# Substitutions in a nanobody directed at a YhbY family protein

The target was a YhbY family RNA-binding protein from Lactobacillaceae.

Target sequence: MNFKTKQRKFLMSKAQTMKPIMQIGKMGLTETALEQLVQLIDKRELIKISLLQNTEVTGDEITEILRDFDPAIKVVQVIGSKVILYKKAPKESNRKISVELDSLR

Starting nanobody, numbered sequentially along its chain: QVQLVESGGGLVQPGGSLRLSCAASGFRIILSDMYWVRQAPGKGPEWLSHMKRYSGTTKYTDSVKGRFTISRDNAKNTLYLQMNSLKPDDTAVYYCVALRYEEEPELYWGQGTQVTVSS

In silico complex, binder last:
């Protein structure tokens, strides 16, 4: 499922001032890192992660792995060493960004 | 718990084909470097083929290039080795090997499956 233009602009605007909440380093995208990512995105819905200089994983590879791992995770943008990810929270009490996003048809 | 279970070995005539499978559990193979390694009687291990973590870029040793094909099915978490144009020199125990990256790189080996190429 792709975002509409208004929805993408909204998410990118929200993400612009966000600091990366998670960093991918020397070991690349590990099982532990993937588990951590899920815990974070399930609560926050929109996260920014940073690919450190010493990592071998690319933004395109992360996109492909996440698509296979959890189809509900959407890649909003890959820019430079940053990857911006969105997932509608499975728990209704954590749904903040998704409520606003869904109103933008 | 990490496990690698090979299957598909057996007896085949020269010129024949076999497809080996390696069912992985306890980790996702897309996150690991995956290898096929064989050990013939009285010889050291020979690292035949590599599938790179993430991209799945493949490499082969010269002795099997053009005859063997490594592939994976991420949905089934299974690695494969298609072996064509088999020769008696291919007789060996074939192992699936995973290089996992967590706190440190660590190798995991399957139990092996016997391939015998004989008339």
């Amino acid at each position: 499922m792709n975002f509409k233009t208004k929805q993408r602009k909204f998410l990118m605007s929200k993400a612009q001032t966000m600091k990366p909440i998670m960093q991918i380093g020397k070991m690349g995208l590990t099982e532990t890192a993937l588990e951590q990512l899920v815990q974070l995105i399930d609560k926050r819905e929109l996260i920014k992660i940073s690919l450190l200089q010493n990592t071998e994983v690319t933004g395109d590879e992360i996109t492909e792995i996440l698509r296979d791992f959890d189809p509900a995770i959407k890649v909003v943008q890959v820019i430079g060493s940053k990857v911006i990810l969105y997932k509608k929270a499975p728990k209704e009490s954590n749904r903040k960004i998704s409520v606003e996003l869904d109103s933008l048809r | 718990q990490v496990q690698l279970v090979e299957s598909g070995g057996g007896l085949v005539q020269p010129g024949g084909s076999l497809r080996l499978s390696c069912a992985a559990s306890g980790f996702r193979i897309i996150l690991s470097d995956m290898y096929w390694v064989r050990q013939a009687p009285g010889k050291g291990p020979e690292w035949l083929s590599h599938m790179k973590r993430y991209s799945g870029t493949t490499k082969y040793t010269d002795s099997v290039k053009g005859r063997f094909t490594i592939s994976r099915d991420n949905a089934k978490n299974t690695l494969y080795l298609q072996m064509n144009s088999l020769k008696p020199d291919d007789t060996a125990v074939y192992y699936c090997v995973a290089l996992r990256y967590e706190e440190e790189p660590e190798l995991y080996w399957g139990q092996g499956t016997q391939v015998t190429v004989s008339s």

All structures and binding effects described here were computed predictions, not measurements.

## 1. Leucine 31 to valine

Leu31, in the binder's CDR1, lay against the target's helical residues Glu31 and Ile65. The valine variant was predicted to bind more weakly, so the starting design remained the template for further substitutions. Valine touched Glu31 but no longer reached Ile65. The binder's Arg28 also lost its salt bridge to Glu31 and its contact with Phe69, and its Glu102 stopped packing on Glu31. The shorter side chain probably supported the surrounding interface less well.

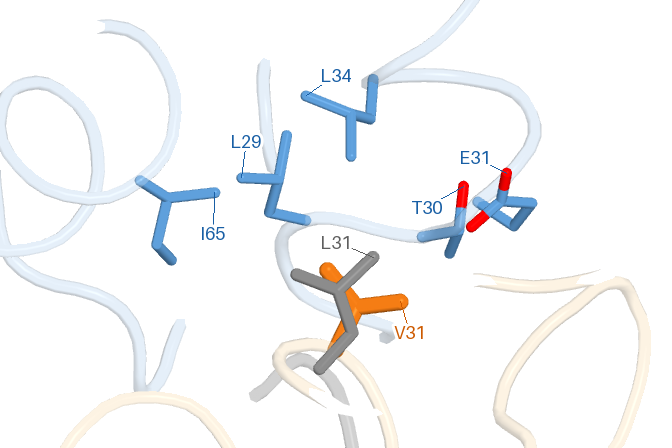
Leucine 31 to valine, with the old side chain gray, the new one orange, and target residues, including Glu31 and Ile65, blue. In every panel, a dashed line is a polar contact in that particular model; the text counts only contacts that most of the models share.

## 2. Arginine 28 to tyrosine, leucine 31 to serine

The binder's Arg28 rested on target Glu31, Leu34 and Phe69, holding Glu31 through a salt bridge and a backbone hydrogen bond. Leu31 adjoined it on this surface. Replacing both was predicted to be severely damaging, and no reliable complex emerged. Small, polar serine may have left Ile65 uncovered, but the two effects could not be separated.

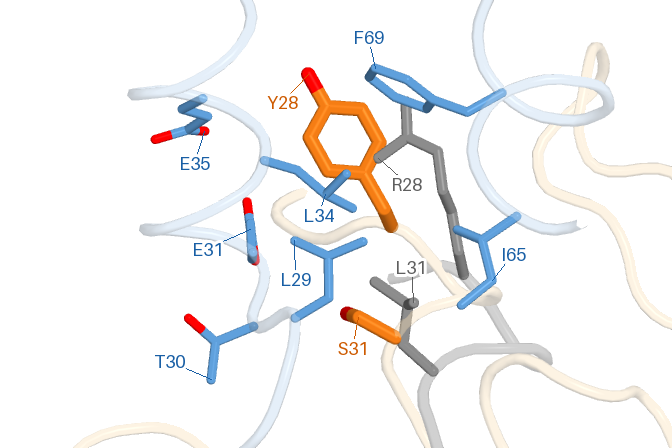
Arginine 28 to tyrosine and leucine 31 to serine, near target Glu31, Leu34, Ile65 and Phe69.

## 3. Tyrosine 54 to aspartate

Tyr54, in CDR2, contacted target Leu29, Val57, Glu61 and Ile65 and hydrogen-bonded to the Leu29 backbone. With aspartate, the nanobody was predicted to bind far more weakly and could not be placed with confidence. The substitution presumably removed a ring suited to this largely hydrophobic site while bringing negative charge toward Glu61.

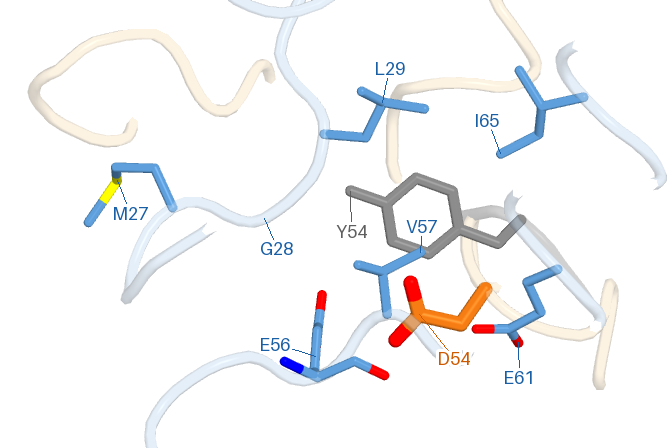
Tyrosine 54 to aspartate, overlaid on the template's pose, near target Leu29, Val57, Glu61 and Ile65.

## 4. Leucine 31 to histidine, tyrosine 101 to asparagine

In the template, Leu31 covered target Ile65, while Tyr101 of CDR3 leaned on Met27 in a target loop. The paired substitution was predicted to be highly damaging, leaving the binding mode uncertain. Both replacements were more polar, and either could have weakened a nonpolar contact.

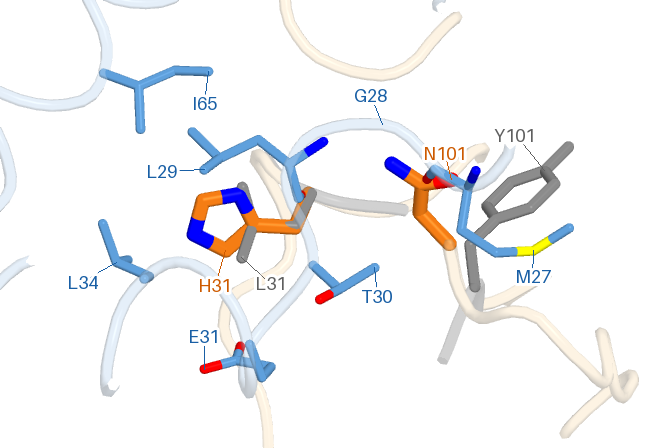
Leucine 31 to histidine and tyrosine 101 to asparagine, overlaid on the template's pose, near target Met27, Glu31 and Ile65.

## 5. Leucine 31 to tyrosine, tyrosine 54 to asparagine

The binder's Leu31 and Tyr54 shared a contact with target Ile65. Much weaker binding was predicted when both were replaced, and the variant had no dependable pose. Asparagine probably could not fill the space left by Tyr54, and a ring at position 31 may have been too bulky.

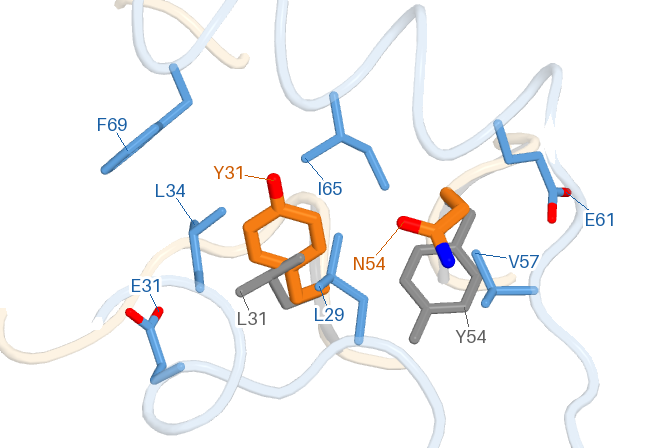
Leucine 31 to tyrosine and tyrosine 54 to asparagine, overlaid on the template's pose, near target Leu29, Val57 and Ile65.

## 6. Lysine 52 to arginine

Lys52, in CDR2, formed a salt bridge with target Glu56. The arginine variant was predicted to bind more tightly and became the template. Arg52 paired instead with Glu61 and hydrogen-bonded to the Glu56 backbone, so its broad guanidinium group seemed better able to link the target's loop and helix. The gain came even though the binder's Asp33 now lay near the like-charged Glu56 and its Glu102 lost a hydrogen bond to the target's Thr32 backbone.

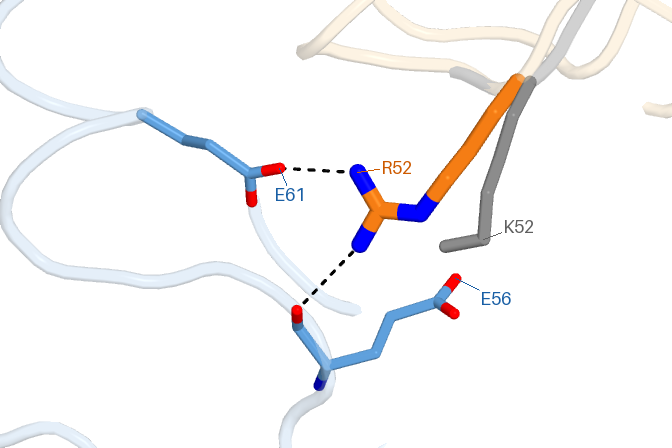
Lysine 52 to arginine, with target Glu56 and Glu61.

## 7. Leucine 31 to glutamate, arginine 52 to lysine

The binder's Leu31 now touched target Leu29 as well as Glu31 and Ile65, and Arg52 spanned Glu56 and Glu61. Changing both was predicted to be very damaging, with no convincing complex. Restoring lysine undid the earlier gain, and glutamate probably added to the cost by putting an acid beside hydrophobic residues and the target's Glu31.

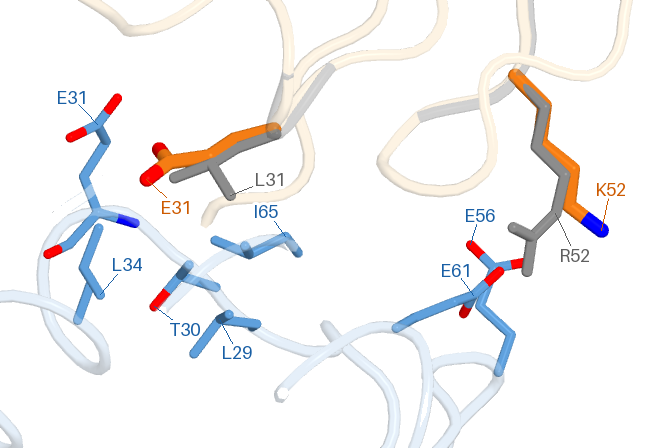
Leucine 31 to glutamate and arginine 52 to lysine, overlaid on the template's pose, near target Glu31, Glu56, Glu61 and Ile65.

## 8. Isoleucine 29 to leucine

Ile29, in CDR1, made no persistent contact with the target. Leucine was predicted to be tolerated, with binding essentially unchanged, and was not carried forward. It too stayed clear of the target, which probably explained why an exchange of isomers mattered so little.

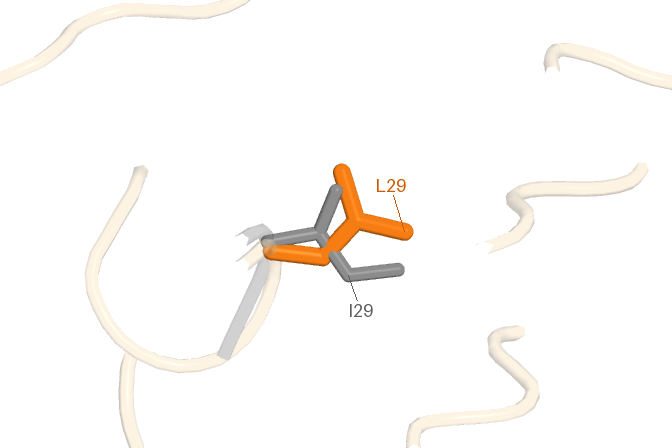
Isoleucine 29 to leucine, with no target residue near enough to be drawn.

## 9. Isoleucine 30 to valine, leucine 99 to arginine

Ile30 of CDR1 packed against target Ile65, whereas Leu99 of CDR3 had no stable partner on the target. Together the substitutions were predicted to be advantageous, and both entered the template. Val30 only grazed Ile65 and Arg99 made no lasting contact, although the binder's Glu102 regained its hydrogen bond to the target's Thr32 backbone. These contacts did not clearly explain the gain. Added positive charge may have suited the acidic site, but neither substitution was tested alone.

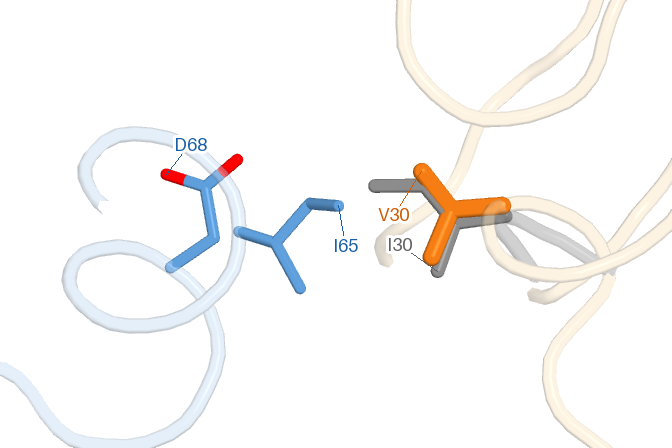
Isoleucine 30 to valine, with target Ile65 and Asp68.

## 10. Leucine 31 to methionine, serine 55 to tyrosine

Leu31 sat among target Leu29, Glu31 and Ile65, while Ser55 of CDR2 just brushed Glu61. This variant was predicted to bind much more weakly, although both new residues touched more of the target. Met31 added Thr30 and Leu34, and Tyr55 lay along Asp60, Glu61 and Glu64. Elsewhere, the binder's Arg28 lost target Leu34, and its Glu102 lost its packing on Glu31 and its bond to the Thr32 backbone. The extra bulk may have disturbed the fit of neighboring residues.

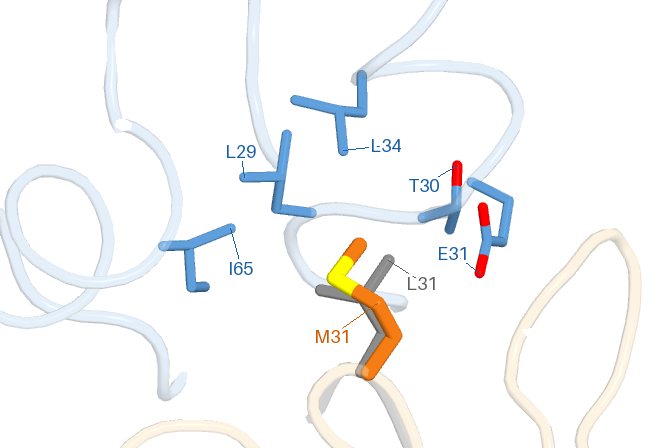
Leucine 31 to methionine, among target Leu29, Thr30, Glu31, Leu34 and Ile65.

## 11. Arginine 28 to tyrosine, glutamate 103 to asparagine

The binder's Arg28 was salt-bridged to target Glu31 and lay over Leu34 and Phe69. Glu103, in CDR3, had only a glancing contact with Met27. Tighter binding was predicted for the double variant, which became the template.

Tyr28 gave up the salt bridge and backbone bond but packed on target Glu31, Leu34, Glu35 and Phe69, hydrogen-bonding to Glu35. Asn103 bonded to the backbones of Lys26 and Asn54. The binder's Val30 settled onto Ile65, Leu31 reached Thr30, and Arg52 added a salt bridge to Glu56. Arg53 lost a bond to the Met27 backbone, and Glu102 left Glu31 for the target's loops.

A ring with a polar tip plausibly suited the helical patch, and a neutral amide the loop backbones, though their shares of the gain were unknown. Since Tyr28 was accommodated here, Ser31 became the likelier cause of the loss in variant 2.

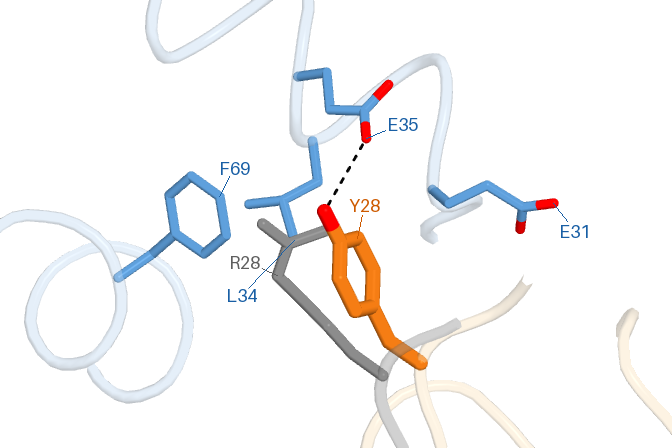
Arginine 28 to tyrosine, against target Glu31, Leu34, Glu35 and Phe69.

## 12. Valine 30 to phenylalanine, arginine 53 to histidine

Val30 rested on target Ile65, and Arg53 of CDR2 on Glu56. Their joint replacement was predicted to be strongly damaging and gave no trustworthy pose. Phenylalanine may have crowded the helix, or histidine, shorter and mostly neutral, may have complemented Glu56 poorly.

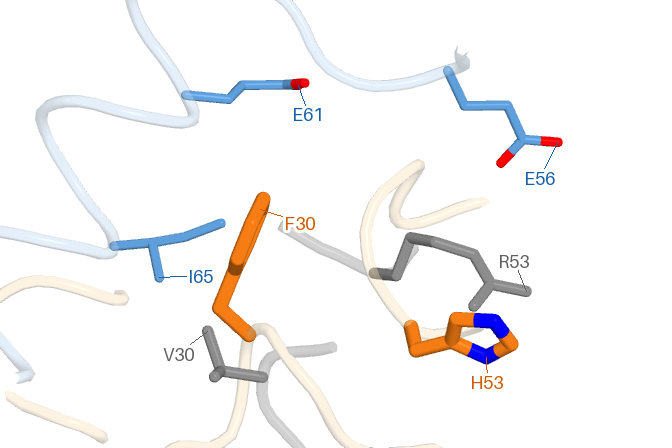
Valine 30 to phenylalanine and arginine 53 to histidine, near target Glu56, Glu61 and Ile65.

## 13. Serine 55 to threonine

The binder's Ser55 made only marginal contact with target Glu61. With threonine, the design was predicted to bind more weakly, so serine was kept. Thr55 packed against Glu61, and the contacts offered no clear reason for the loss. As with tyrosine in variant 10, a larger residue here touched more of the target without evident benefit.

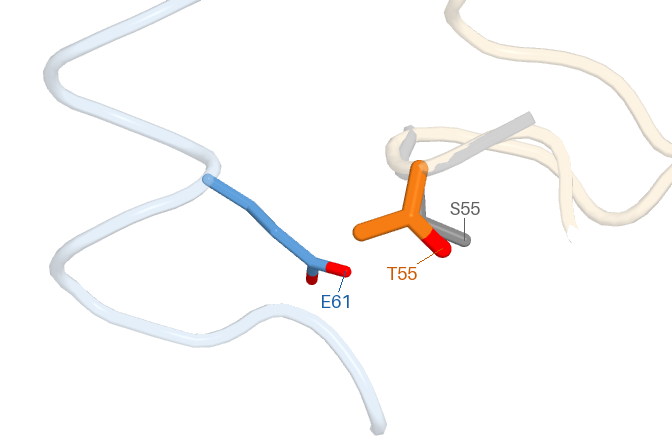
Serine 55 to threonine, beside target Glu61.

## 14. Tyrosine 28 to phenylalanine, glutamate 102 to serine

The binder's Tyr28 hydrogen-bonded to target Glu35. Glu102 lay against Met27, Gly28, Thr55 and Glu56, bonding to Thr55 and to the Met27 and Glu56 backbones despite the nearby charge of Glu56. The variant was predicted to bind far more weakly.

Phe28 kept the hydrophobic contacts and gained a backbone bond to target Glu31, but lost Glu35. Ser102 bonded only to the Lys26 backbone. The binder's Arg52 lost its salt bridge to Glu56, Arg53 its packing there, and Asn103 its bond to Lys26. A new bond from the Ser55 backbone to target Glu61 evidently did not compensate. Glu102 may have organized this polar network, although the missing tyrosine hydroxyl could also have mattered.

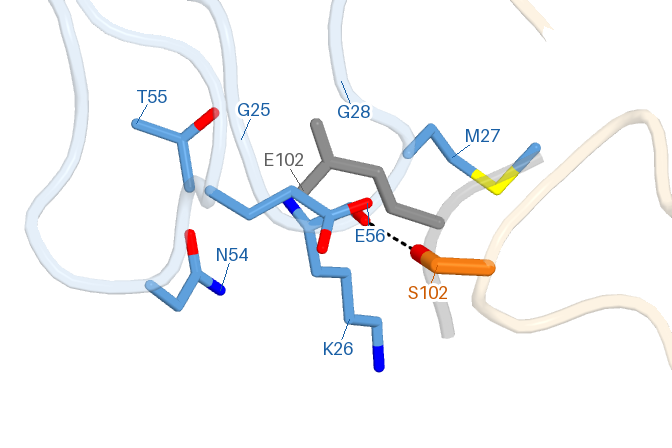
Glutamate 102 to serine, near target Lys26, Met27, Gly28, Thr55 and Glu56.

## 15. Tyrosine 28 to lysine, tyrosine 101 to tryptophan

Tyr28 covered the target's Leu34 and Phe69, while Tyr101 now contacted Met27, Thr30 and Glu31 and hydrogen-bonded to Glu31. Substituting both was predicted to be severely damaging, and the complex could not be modelled reliably. Lysine offered less flat surface than either tyrosine or arginine, and tryptophan was larger and lacked the hydroxyl. Either change could have spoiled the fit.

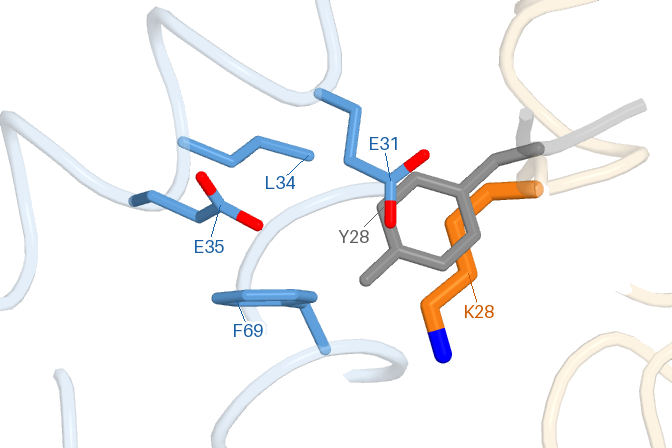
Tyrosine 28 to lysine, near target Glu31, Leu34, Glu35 and Phe69.

## 16. Tyrosine 54 to leucine, arginine 100 to tryptophan

Tyr54 retained its earlier contacts and also touched target Glu56, while Arg100 of CDR3 formed a salt bridge with Glu31. A large fall in binding was predicted for this variant, whose orientation remained unresolved. Leucine's side chain could not bond to the Leu29 backbone, nor could tryptophan form a salt bridge, so nonpolar bulk probably did not replace these polar links.

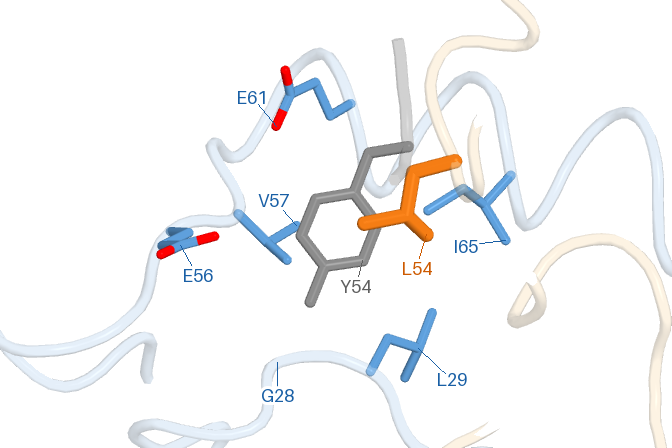
Tyrosine 54 to leucine, near target Leu29, Glu56, Val57, Glu61 and Ile65.

## 17. Leucine 31 to glycine, tyrosine 101 to aspartate

The binder's Leu31 and Tyr101 both lay against target Thr30 and Glu31, with Leu31 also reaching Leu29 and Ile65. The variant was predicted to bind much more weakly and had no well-defined pose. Glycine probably left a cavity, while aspartate risked repulsion from Glu31.

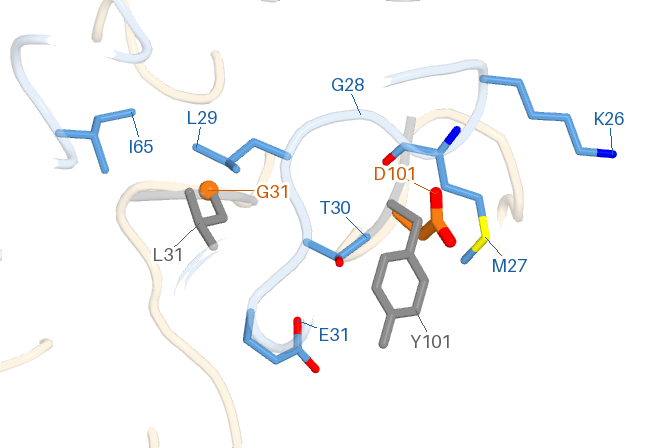
Leucine 31 to glycine and tyrosine 101 to aspartate, overlaid on the template's pose, near target Met27, Thr30, Glu31 and Ile65.

## 18. Glycine 26 to serine, arginine 53 to glycine

Gly26, in CDR1, scarcely met target Glu31, and Arg53 packed on Glu56. The pair of substitutions was predicted to be highly damaging, with no credible binding mode. As in variant 12, a positive side chain had been removed from beside Glu56, though altered flexibility in either binder loop could also have been responsible.

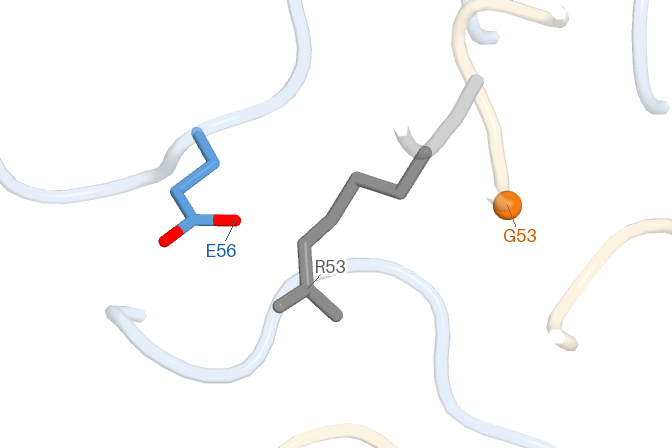
Arginine 53 to glycine, beside target Glu56.

## What the predictions favored for this target

The best design was variant 11, which had a confidently modelled interface and was predicted to bind far more tightly than the starting nanobody. It carried Tyr28, Val30, Arg52, Arg99 and Asn103.

Final sequence: QVQLVESGGGLVQPGGSLRLSCAASGFYIVLSDMYWVRQAPGKGPEWLSHMRRYSGTTKYTDSVKGRFTISRDNAKNTLYLQMNSLKPDDTAVYYCVARRYENEPELYWGQGTQVTVSS

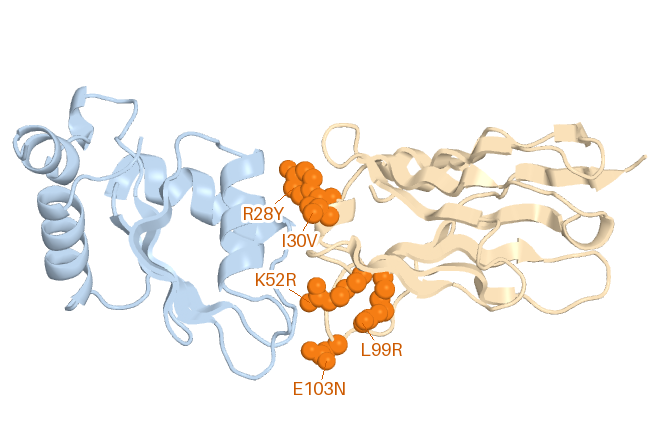
The final complex, with the target pale blue, the binder pale orange, and side chains that differ from the start as orange spheres.

The target presented hydrophobic patches bordered by glutamates and accessible loop backbone. On the patch around its Leu29 and Ile65, the predictions favored leucine at binder position 31, tyrosine at 54 and a modest aliphatic residue at 30. Tyrosine at 28 suited target Leu34 and Phe69 while bonding to Glu35.

Among the polar contacts, arginine was preferred to lysine at binder position 52, between target Glu56 and Glu61. The best design also kept Arg53 against Glu56, and Arg100 and Tyr101 against Glu31. Its Glu102 and Asn103 hydrogen-bonded to the target's loops. Support for these residues, and for Tyr28 and Val30, came from paired substitutions and was therefore less certain.

The predictions argued against shortening Leu31, replacing Tyr54, enlarging Ser55, or placing acids on the hydrophobic patch. Additional contact was not enough by itself: the favored side chains fitted their sites while preserving a network of hydrogen bonds and salt bridges around them.